# Designing a minibinder against a DUF6958 protein

The target is a DUF6958 family protein from Jannaschia, possibly a single domain of it. Its binding site combines helices, strands and loops, with hydrophobic side chains among charged ones.

Target sequence: MTERIPCRTPANPEGGTSNIPAWKYDAFARAIRAALADGPMRQAEVKDAAAAHLTDEERAAMGSLGWHATTVRLEMEVRGDLRRLPGAPVRVALP

The starting binder has 68 residues, with two helices joined by a loop: MKRRLSEEEKREDAEEALRELTELIEDFKEIIKTGEMTEDQKSMEEHMMNVILDMITDILNILNVEDE

Predicted structure:
Amino acid sequence: MTERIPCRTPANPEGGTSNIPAWKYDAFARAIRAALADGPMRQAEVKDAAAAHLTDEERAAMGSLGWHATTVRLEMEVRGDLRRLPGAPVRVALP
Amino acid sequence: MKRRLSEEEKREDAEEALRELTELIEDFKEIIKTGEMTEDQKSMEEHMMNVILDMITDILNILNVEDE
Repeated sequence: MTERIPCRTPANPEGGTSNIPAWKYDAFARAIRAALADGPMRQAEVKDAAAAHLTDEERAAMGSLGWHATTVRLEMEVRGDLRRLPGAPVRVALP
Repeated sequence: MKRRLSEEEKREDAEEALRELTELIEDFKEIIKTGEMTEDQKSMEEHMMNVILDMITDILNILNVEDE
């Protein structure tokens, strides 16, 4: 029995969703929070930084790391669990 | 005190964001080929489009940052 999480986008949260298995959402959300624990980072760096916080089993089963990292990051932004900082480079931080 | 903004810094940021967008588009192609998504394919395709637009908006904002 696999629960799925509908993942939205911040600019159009009532639009379409990608529904990913809950374990993928939970793993990447944990990993992104861990990557940002020491402060903001560039949005482009989040995928590789968060992947370092996944277990070997999670990475092997994730499929596309880039797609899942971006999908989870945007849903976290919709939920208020992550914020995008103004300016350049584009950076993200925990609330 | 006026901070000097480098147009090279803006260009480098936009180029980095464009590279990330390009990688994401390649990921889209893989996901569509595998068919791993849910039965609601149209909703998923709308989501993918919104992700691309989010990234394009970031690139345009970088390029249009003004000092006024």

All structures and outcomes here are computed, by comparing predicted interfaces, and none is measured. Each variant is built on and compared with the template, the best design so far.

## The binder's tail and the face toward the target's Trp67

If the binder carried methionine in place of Val65, a tail residue with no steady target contact, would its predicted binding get stronger? No, it would weaken instead. The variant has no reliable placement on the target, which the contacts do not explain.

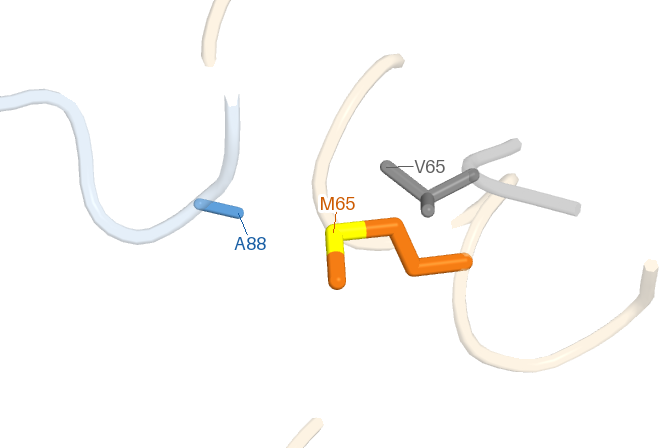
Methionine in place of Val65 near the target's Ala88, with the old side chain gray, the new one orange and target residues blue. The close-ups each come from a single predicted structure, whose polar contacts are dashed; a bond that most other predictions lack is treated as absent in the text.

Can I order asparagine in place of Leu24, glycine in place of Thr38, valine in place of His47 and leucine in place of Ile62 without worrying about predicted binding? Leu24 rests on the target's Trp67, Ile62 rests on its Ala88 and Val90, and Thr38 has no steady partner. His47 hydrogen-bonds to the target's Ser18 and Cys7 backbone and lies against Trp67.

No, predicted binding drops sharply, and the docking becomes uncertain. Valine cannot make histidine's side-chain hydrogen bonds, a plausible cost, but any of the four substitutions could contribute.

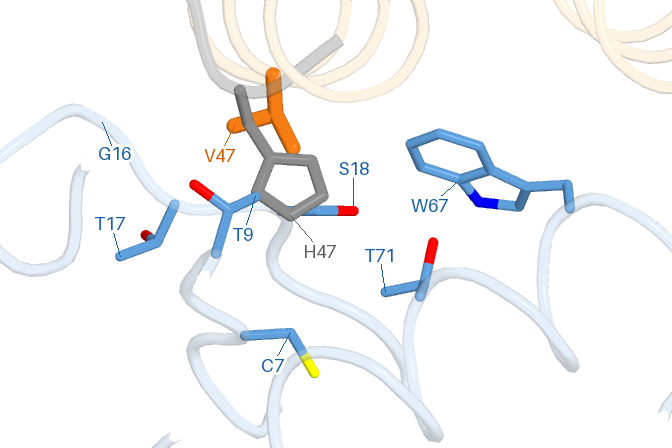
Valine in place of His47, with the target's Cys7, Ser18, Trp67 and Thr71.

With lysine in place of Ile31, a first-helix residue lying against the target's Trp67, does the modelled binder hold on as well as before? No, it is predicted to hold on less well, and no clear binding arrangement emerges. A flexible, charged side chain probably covers the tryptophan ring less well than isoleucine.

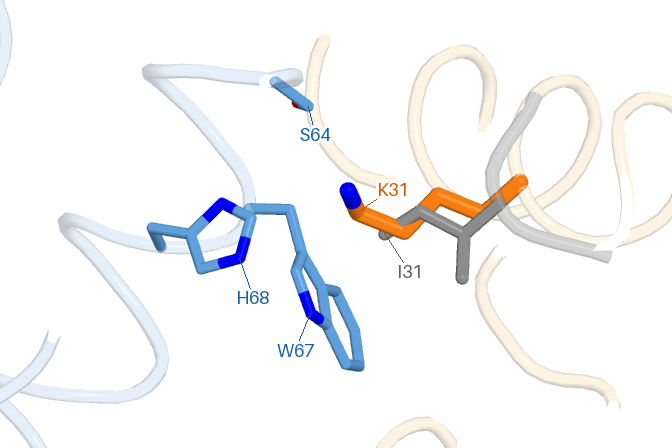
Lysine in place of Ile31, with the target's Ser64, Trp67 and His68.

## Along the two helices

Would asparagine in place of Asp58 strengthen predicted binding? This second-helix aspartate forms a salt bridge with the target's Arg84, hydrogen-bonds to its Gln43 and touches its Val90.

No, predicted binding would stay about the same, so the template keeps aspartate. Asn58 gives up the Gln43 bond but hydrogen-bonds to Arg84 and still touches Val90. A neutral polar group of similar shape apparently suffices.

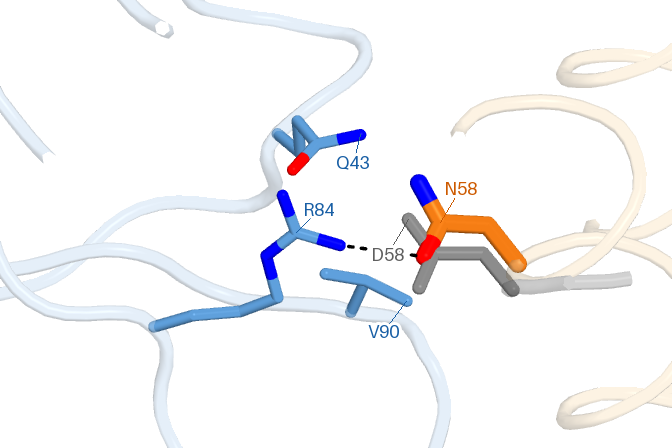
Asparagine in place of Asp58, with the target's Gln43, Arg84 and Val90.

Can I order isoleucine in place of Leu5, serine in place of Asp13, leucine in place of Met44 and asparagine in place of Glu46 without losing predicted binding? Leu5 has no steady partner, Asp13 touches the target's Pro89, and Met44 grazes its Thr17 and Ser18. Glu46 lies along the target's Gly15 and Gly16, bonding to the latter's backbone.

Yes, predicted binding improves, and this variant becomes the template. On the target, Ile5 brushes Ala88, Ser13 meets Ala88 and Pro89, Leu44 reaches Trp67, and Asn46 bonds to the Gly15 backbone. The binder's Glu20 also gains a salt bridge to the target's Arg73, while Leu24 leaves Trp67. Removing two negative charges or adding leucine against the ring may help, but the credit belongs to the group.

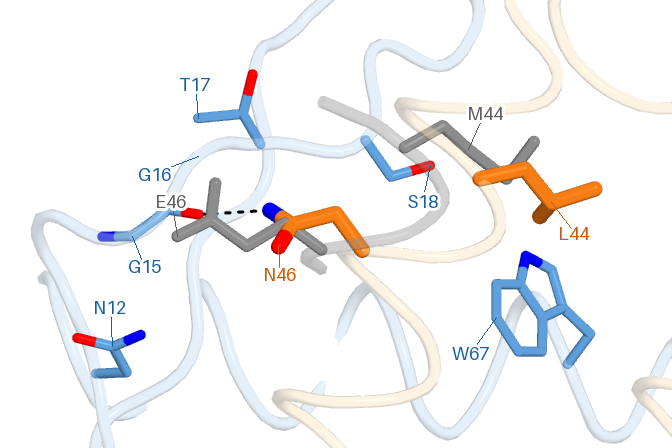
Asparagine in place of Glu46 and leucine in place of Met44, with the target's Gly15, Gly16, Ser18 and Trp67.

Does a variant with methionine in place of both Ile5 and Glu23, isoleucine in place of Glu36 and glutamine in place of Met48 hold on as well in the prediction? Ile5 brushes the target's Ala88, Glu23 pairs with its Lys47, Met48 rests on its Trp67, and Glu36 has no steady partner.

No, it is predicted to hold on far less well, with no dependable position. Losing a salt bridge and putting a polar group beside the tryptophan are both possible causes.

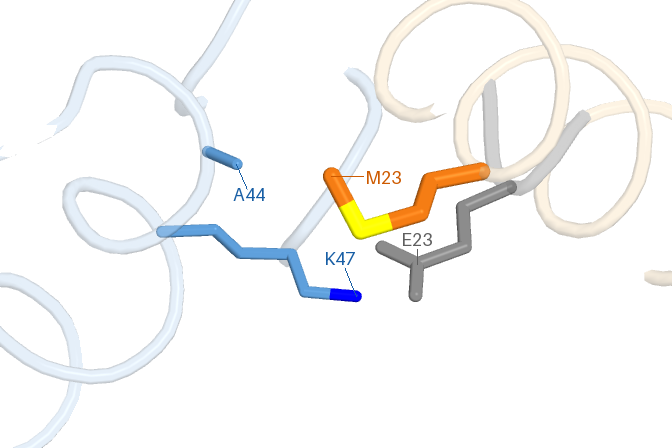
Methionine in place of Glu23, with the target's Ala44 and Lys47.

If the first helix carried glutamate in place of both Ser13 and Ile31, aspartate in place of Glu23 and serine in place of Thr34, would predicted binding get stronger? Ser13 touches the target's Ala88 and Pro89, Ile31 its Ser64 and Trp67, and Glu23 its Lys47, while Thr34 has no steady contact.

No, it would weaken greatly, and the complex is left unresolved. As with lysine earlier, a charge at position 31 may be unwelcome, though the other substitutions cloud that reading.

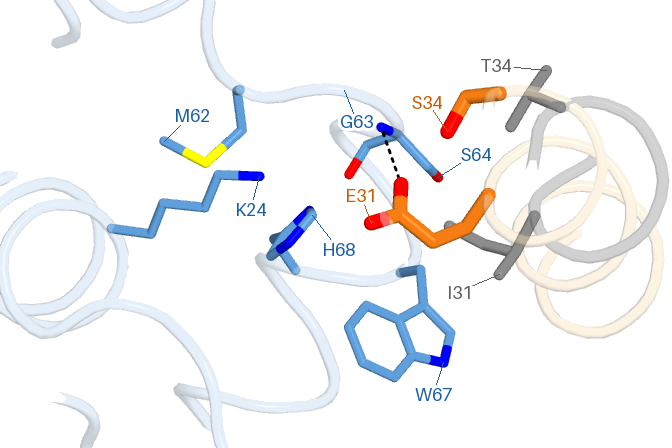
Glutamate in place of Ile31 and serine in place of Thr34, with the target's Gly63, Ser64, Trp67 and His68.

Can I order glutamate in place of Asp27, which lies against the target's Gly66 and Trp67, without sacrificing predicted binding? Yes, it should hold steady, and the template stays unchanged. The longer side chain forms a salt bridge with the target's Lys47 and hydrogen-bonds to its Ser64 and the backbone of Gly66 and Trp67. These bonds may only repay the cost of ordering a flexible side chain and displacing water.

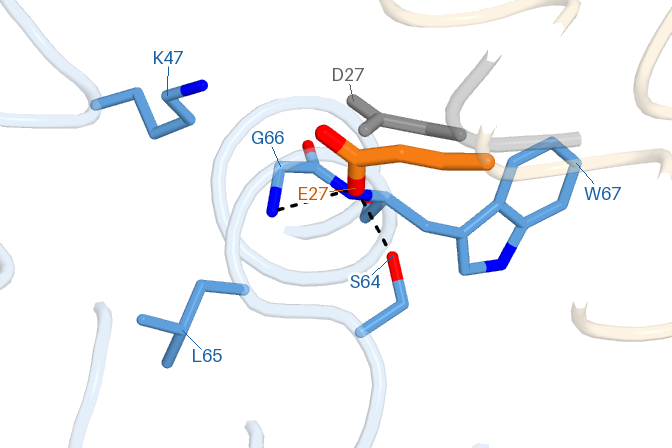
Glutamate in place of Asp27, with the target's Lys47, Ser64, Gly66 and Trp67.

## Around the target's Arg84 and Thr70

The binder's Asp54, in the second helix, touches the target's Ala11 and forms a salt bridge with its Arg84. With isoleucine in its place, is the predicted hold as good? No, it is weaker. Ile54 settles against the target's Thr9 and Leu74, and the binder's Glu20 loses its bridge to the target's Arg73. The new packing apparently cannot make up for the lost charge pairing.

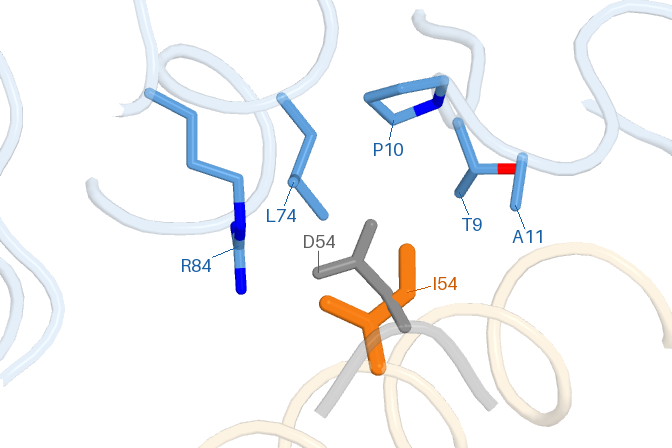
Isoleucine in place of Asp54, with the target's Thr9, Ala11, Leu74 and Arg84.

Would lysine in place of Glu23, glutamate in place of Leu24, tryptophan in place of Glu36 and alanine in place of Asp54 strengthen predicted binding? Glu23 and Asp54 pair with the target's Lys47 and Arg84, Leu24 now touches its Thr70, and Glu36 has no steady partner.

No, predicted binding would fall steeply, with no trustworthy docking. Both salt bridges become impossible, and position 23 takes the same charge as its former partner, but the individual costs cannot be separated.

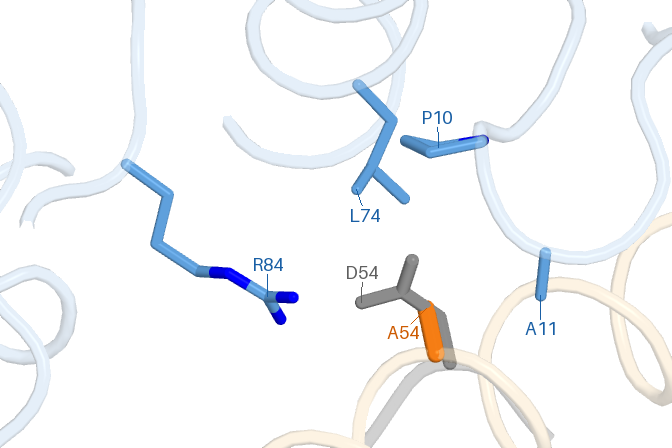
Alanine in place of Asp54, with the target's Ala11, Leu74 and Arg84.

Can I order phenylalanine in place of Leu24, the first-helix residue against the target's Thr70, without risking predicted binding? Yes, predicted binding improves greatly, and this variant becomes the template. Phe24 keeps the Thr70 contact and also reaches the target's Trp67. Its broad ring probably fills space that leucine left open and buries more of the tryptophan.

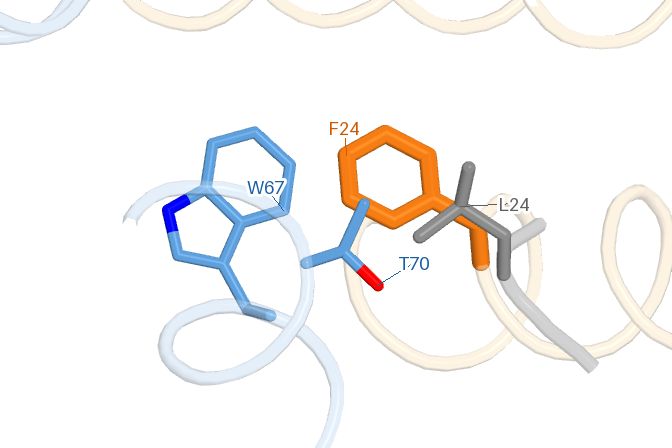
Phenylalanine in place of Leu24, with the target's Trp67 and Thr70.

With tyrosine in place of Asp54, still the partner of the target's Ala11 and Arg84, does the modelled binder hold on as well? No, its predicted hold is far weaker, and its placement is uncertain. Tyrosine cannot form the salt bridge, and its bulk may also crowd the site.

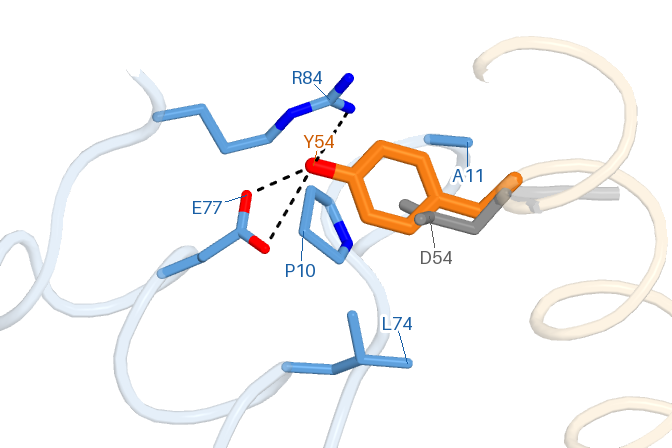
Tyrosine in place of Asp54, with the target's Ala11, Leu74, Glu77 and Arg84.

## The connecting loop, second helix and tail

Would lysine in place of Glu39 make predicted binding stronger? This loop glutamate lies along a target strand, hydrogen-bonding to Ser18 and the Asn19 backbone.

No, predicted binding would weaken. Lys39 loses those bonds and sits near the target's positive Arg4, which no longer bonds to the binder's Thr38. The missing bonds probably matter, and repulsion may add to the cost.

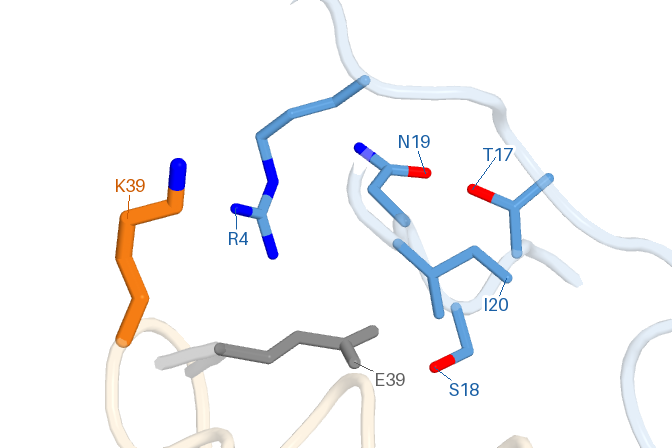
Lysine in place of Glu39, with the target's Arg4, Ser18 and Asn19.

Can I order glutamine in place of Asp54, which meets the target's Ala11 and Arg84, and keep the predicted binding? No, it drops sharply. Gln54 touches the target's Pro10, Ala11 and Leu74 and bonds to the Ala11 backbone, but does not engage Arg84. Hydrophobic, aromatic and neutral polar replacements all fall short, which suggests that aspartate's charge matters here.

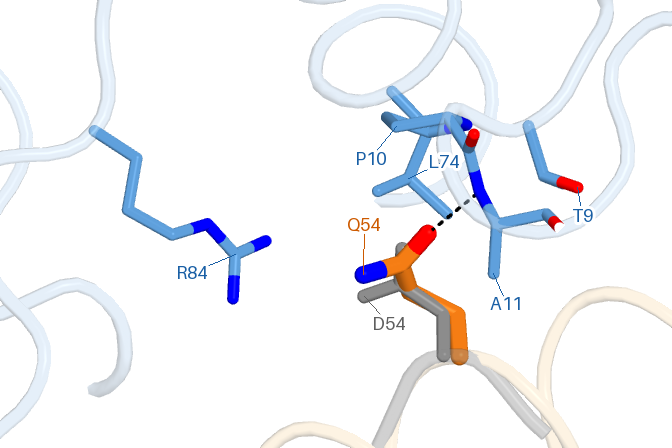
Glutamine in place of Asp54, with the target's Pro10, Ala11, Leu74 and Arg84.

On this template, the binder's Val65 touches the target's Gly87. Does methionine in its place preserve the predicted hold? Yes, the variant holds on about as well, and the template keeps valine. Met65 adds the target's Ala88, while the binder's Ile62 loses the target's Val90, perhaps an even trade. The same substitution fared worse on the starting design, so its effect appears to depend on context.

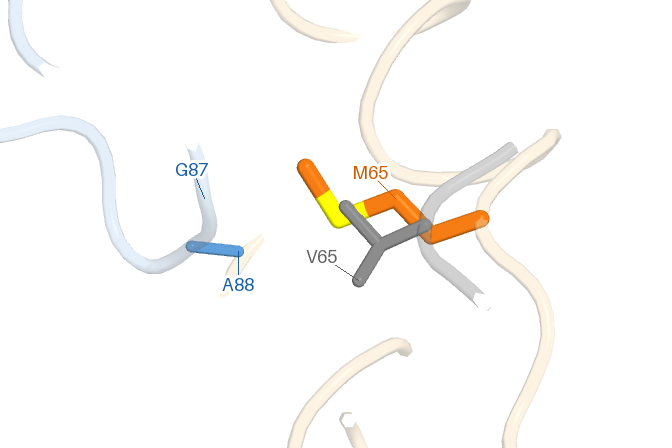
Methionine in place of Val65, with the target's Gly87 and Ala88.

If the binder carried histidine in place of Glu20, isoleucine in place of Phe28, leucine in place of Asn46 and tryptophan in place of Asp54, would predicted binding get stronger? On the target, Glu20 engages Gln43, Ala44 and Arg73, Phe28 rests on Trp67, Asn46 bonds to the Gly15 backbone, and Asp54 pairs with Arg84.

No, it would weaken greatly, leaving no convincing complex. This fits the other losses at position 54, although the accompanying substitutions may share the blame.

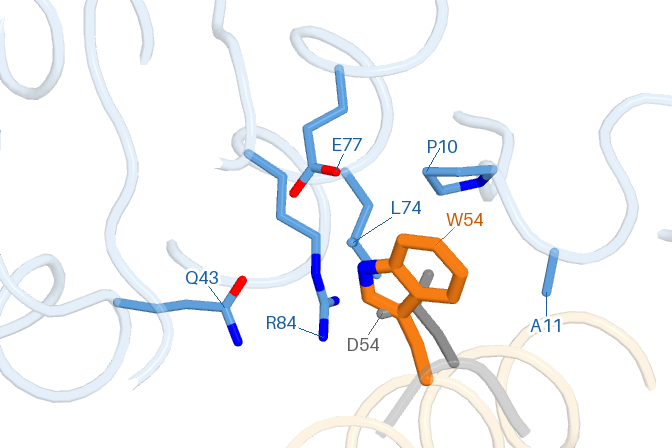
Tryptophan in place of Asp54, with the target's Ala11, Leu74, Glu77 and Arg84.

Can I order valine in place of Glu39, the loop residue bonded to the target's Ser18 and Asn19, without losing predicted binding? No, it drops. Val39 only grazes the target's Arg4, Ser18 and Asn19. Since neutral valine also does worse, repulsion cannot be the whole story at this position, and losing glutamate's hydrogen bonds is the likelier common cause.

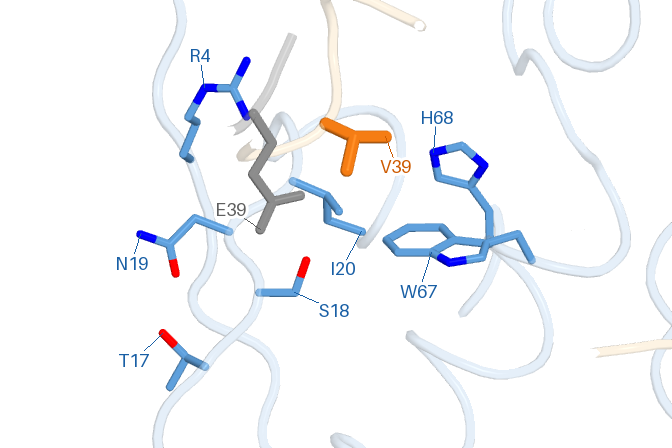
Valine in place of Glu39, with the target's Arg4, Ser18 and Asn19.

## The first helix

With glutamine in place of Glu20, is the predicted hold as good as before? This glutamate touches the target's Gln43 and Ala44, hydrogen-bonds to Gln43 and forms a salt bridge with its Arg73.

Yes, the predicted hold is even better, and this variant becomes the template. Gln20 keeps the packing but neither polar link. Elsewhere, the binder's Leu53 gains the target's Ala11, Glu23 loses its salt bridge and Leu44 leaves the target's Trp67. The contacts do not readily explain the gain, though a neutral amide may be cheaper to bury than a charge.

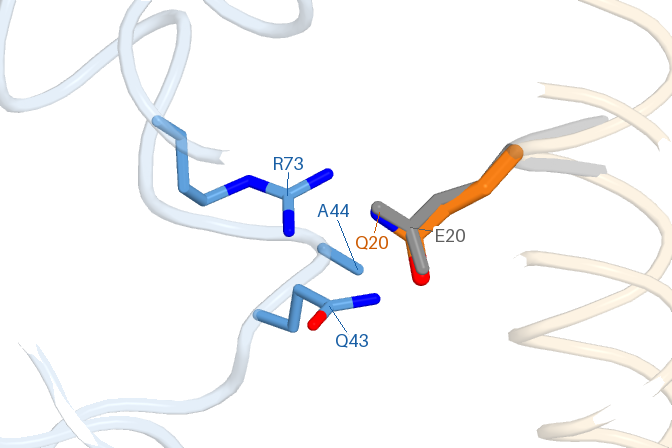
Glutamine in place of Glu20, with the target's Gln43, Ala44 and Arg73.

Would proline in place of Arg3, which has no steady target contact, strengthen predicted binding? No, it would stay about the same, so the template keeps arginine. Pro3 touches the target's Gly87, probably too peripheral a contact to matter, and proline is often tolerated at the start of a helix.

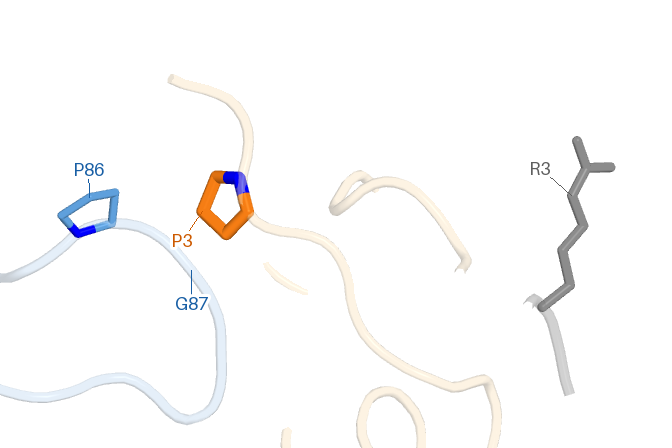
Proline in place of Arg3 near the target's Pro86 and Gly87, with the old binder laid onto the new pose.

## What this target wants from a binder

The best design carries Ile5, Ser13, Gln20, Phe24, Leu44 and Asn46. It has a confidently modelled interface and is predicted to bind far better than the starting design.

Its sequence is: MKRRISEEEKRESAEEALRQLTEFIEDFKEIIKTGEMTEDQKSLENHMMNVILDMITDILNILNVEDE

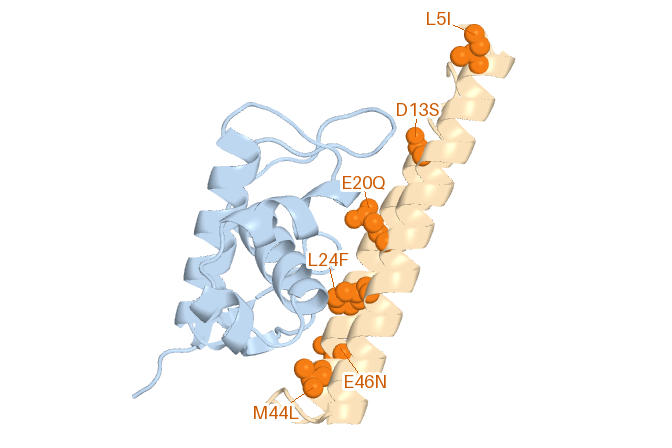
The whole final complex, with the target pale blue, the binder pale orange and the side chains that differ from the start as orange spheres.

The predictions favor hydrophobic cover for the target's Trp67. The binder's Phe24, Phe28, Ile31 and Met48 surround it, with phenylalanine at 24 giving the largest gain from a single substitution. His47 also lies against it and hydrogen-bonds to the target's Thr71, though that histidine is never tested alone.

They also favor two acidic anchors on the binder: Asp54 for the target's Arg84, and Glu39 for its Ser18 and Asn19. Other salt bridges look less important. Position 58 accepts asparagine, position 27 accepts either acid, and position 20 prefers neutral glutamine against the target's Gln43 and Ala44.

The predictions argue against placing a charge at binder position 31, replacing Asp54 with a neutral residue, or giving up the hydrogen bonds of Glu39. Extra contacts from the binder's ends, at positions 3 and 65, bring no predicted gain.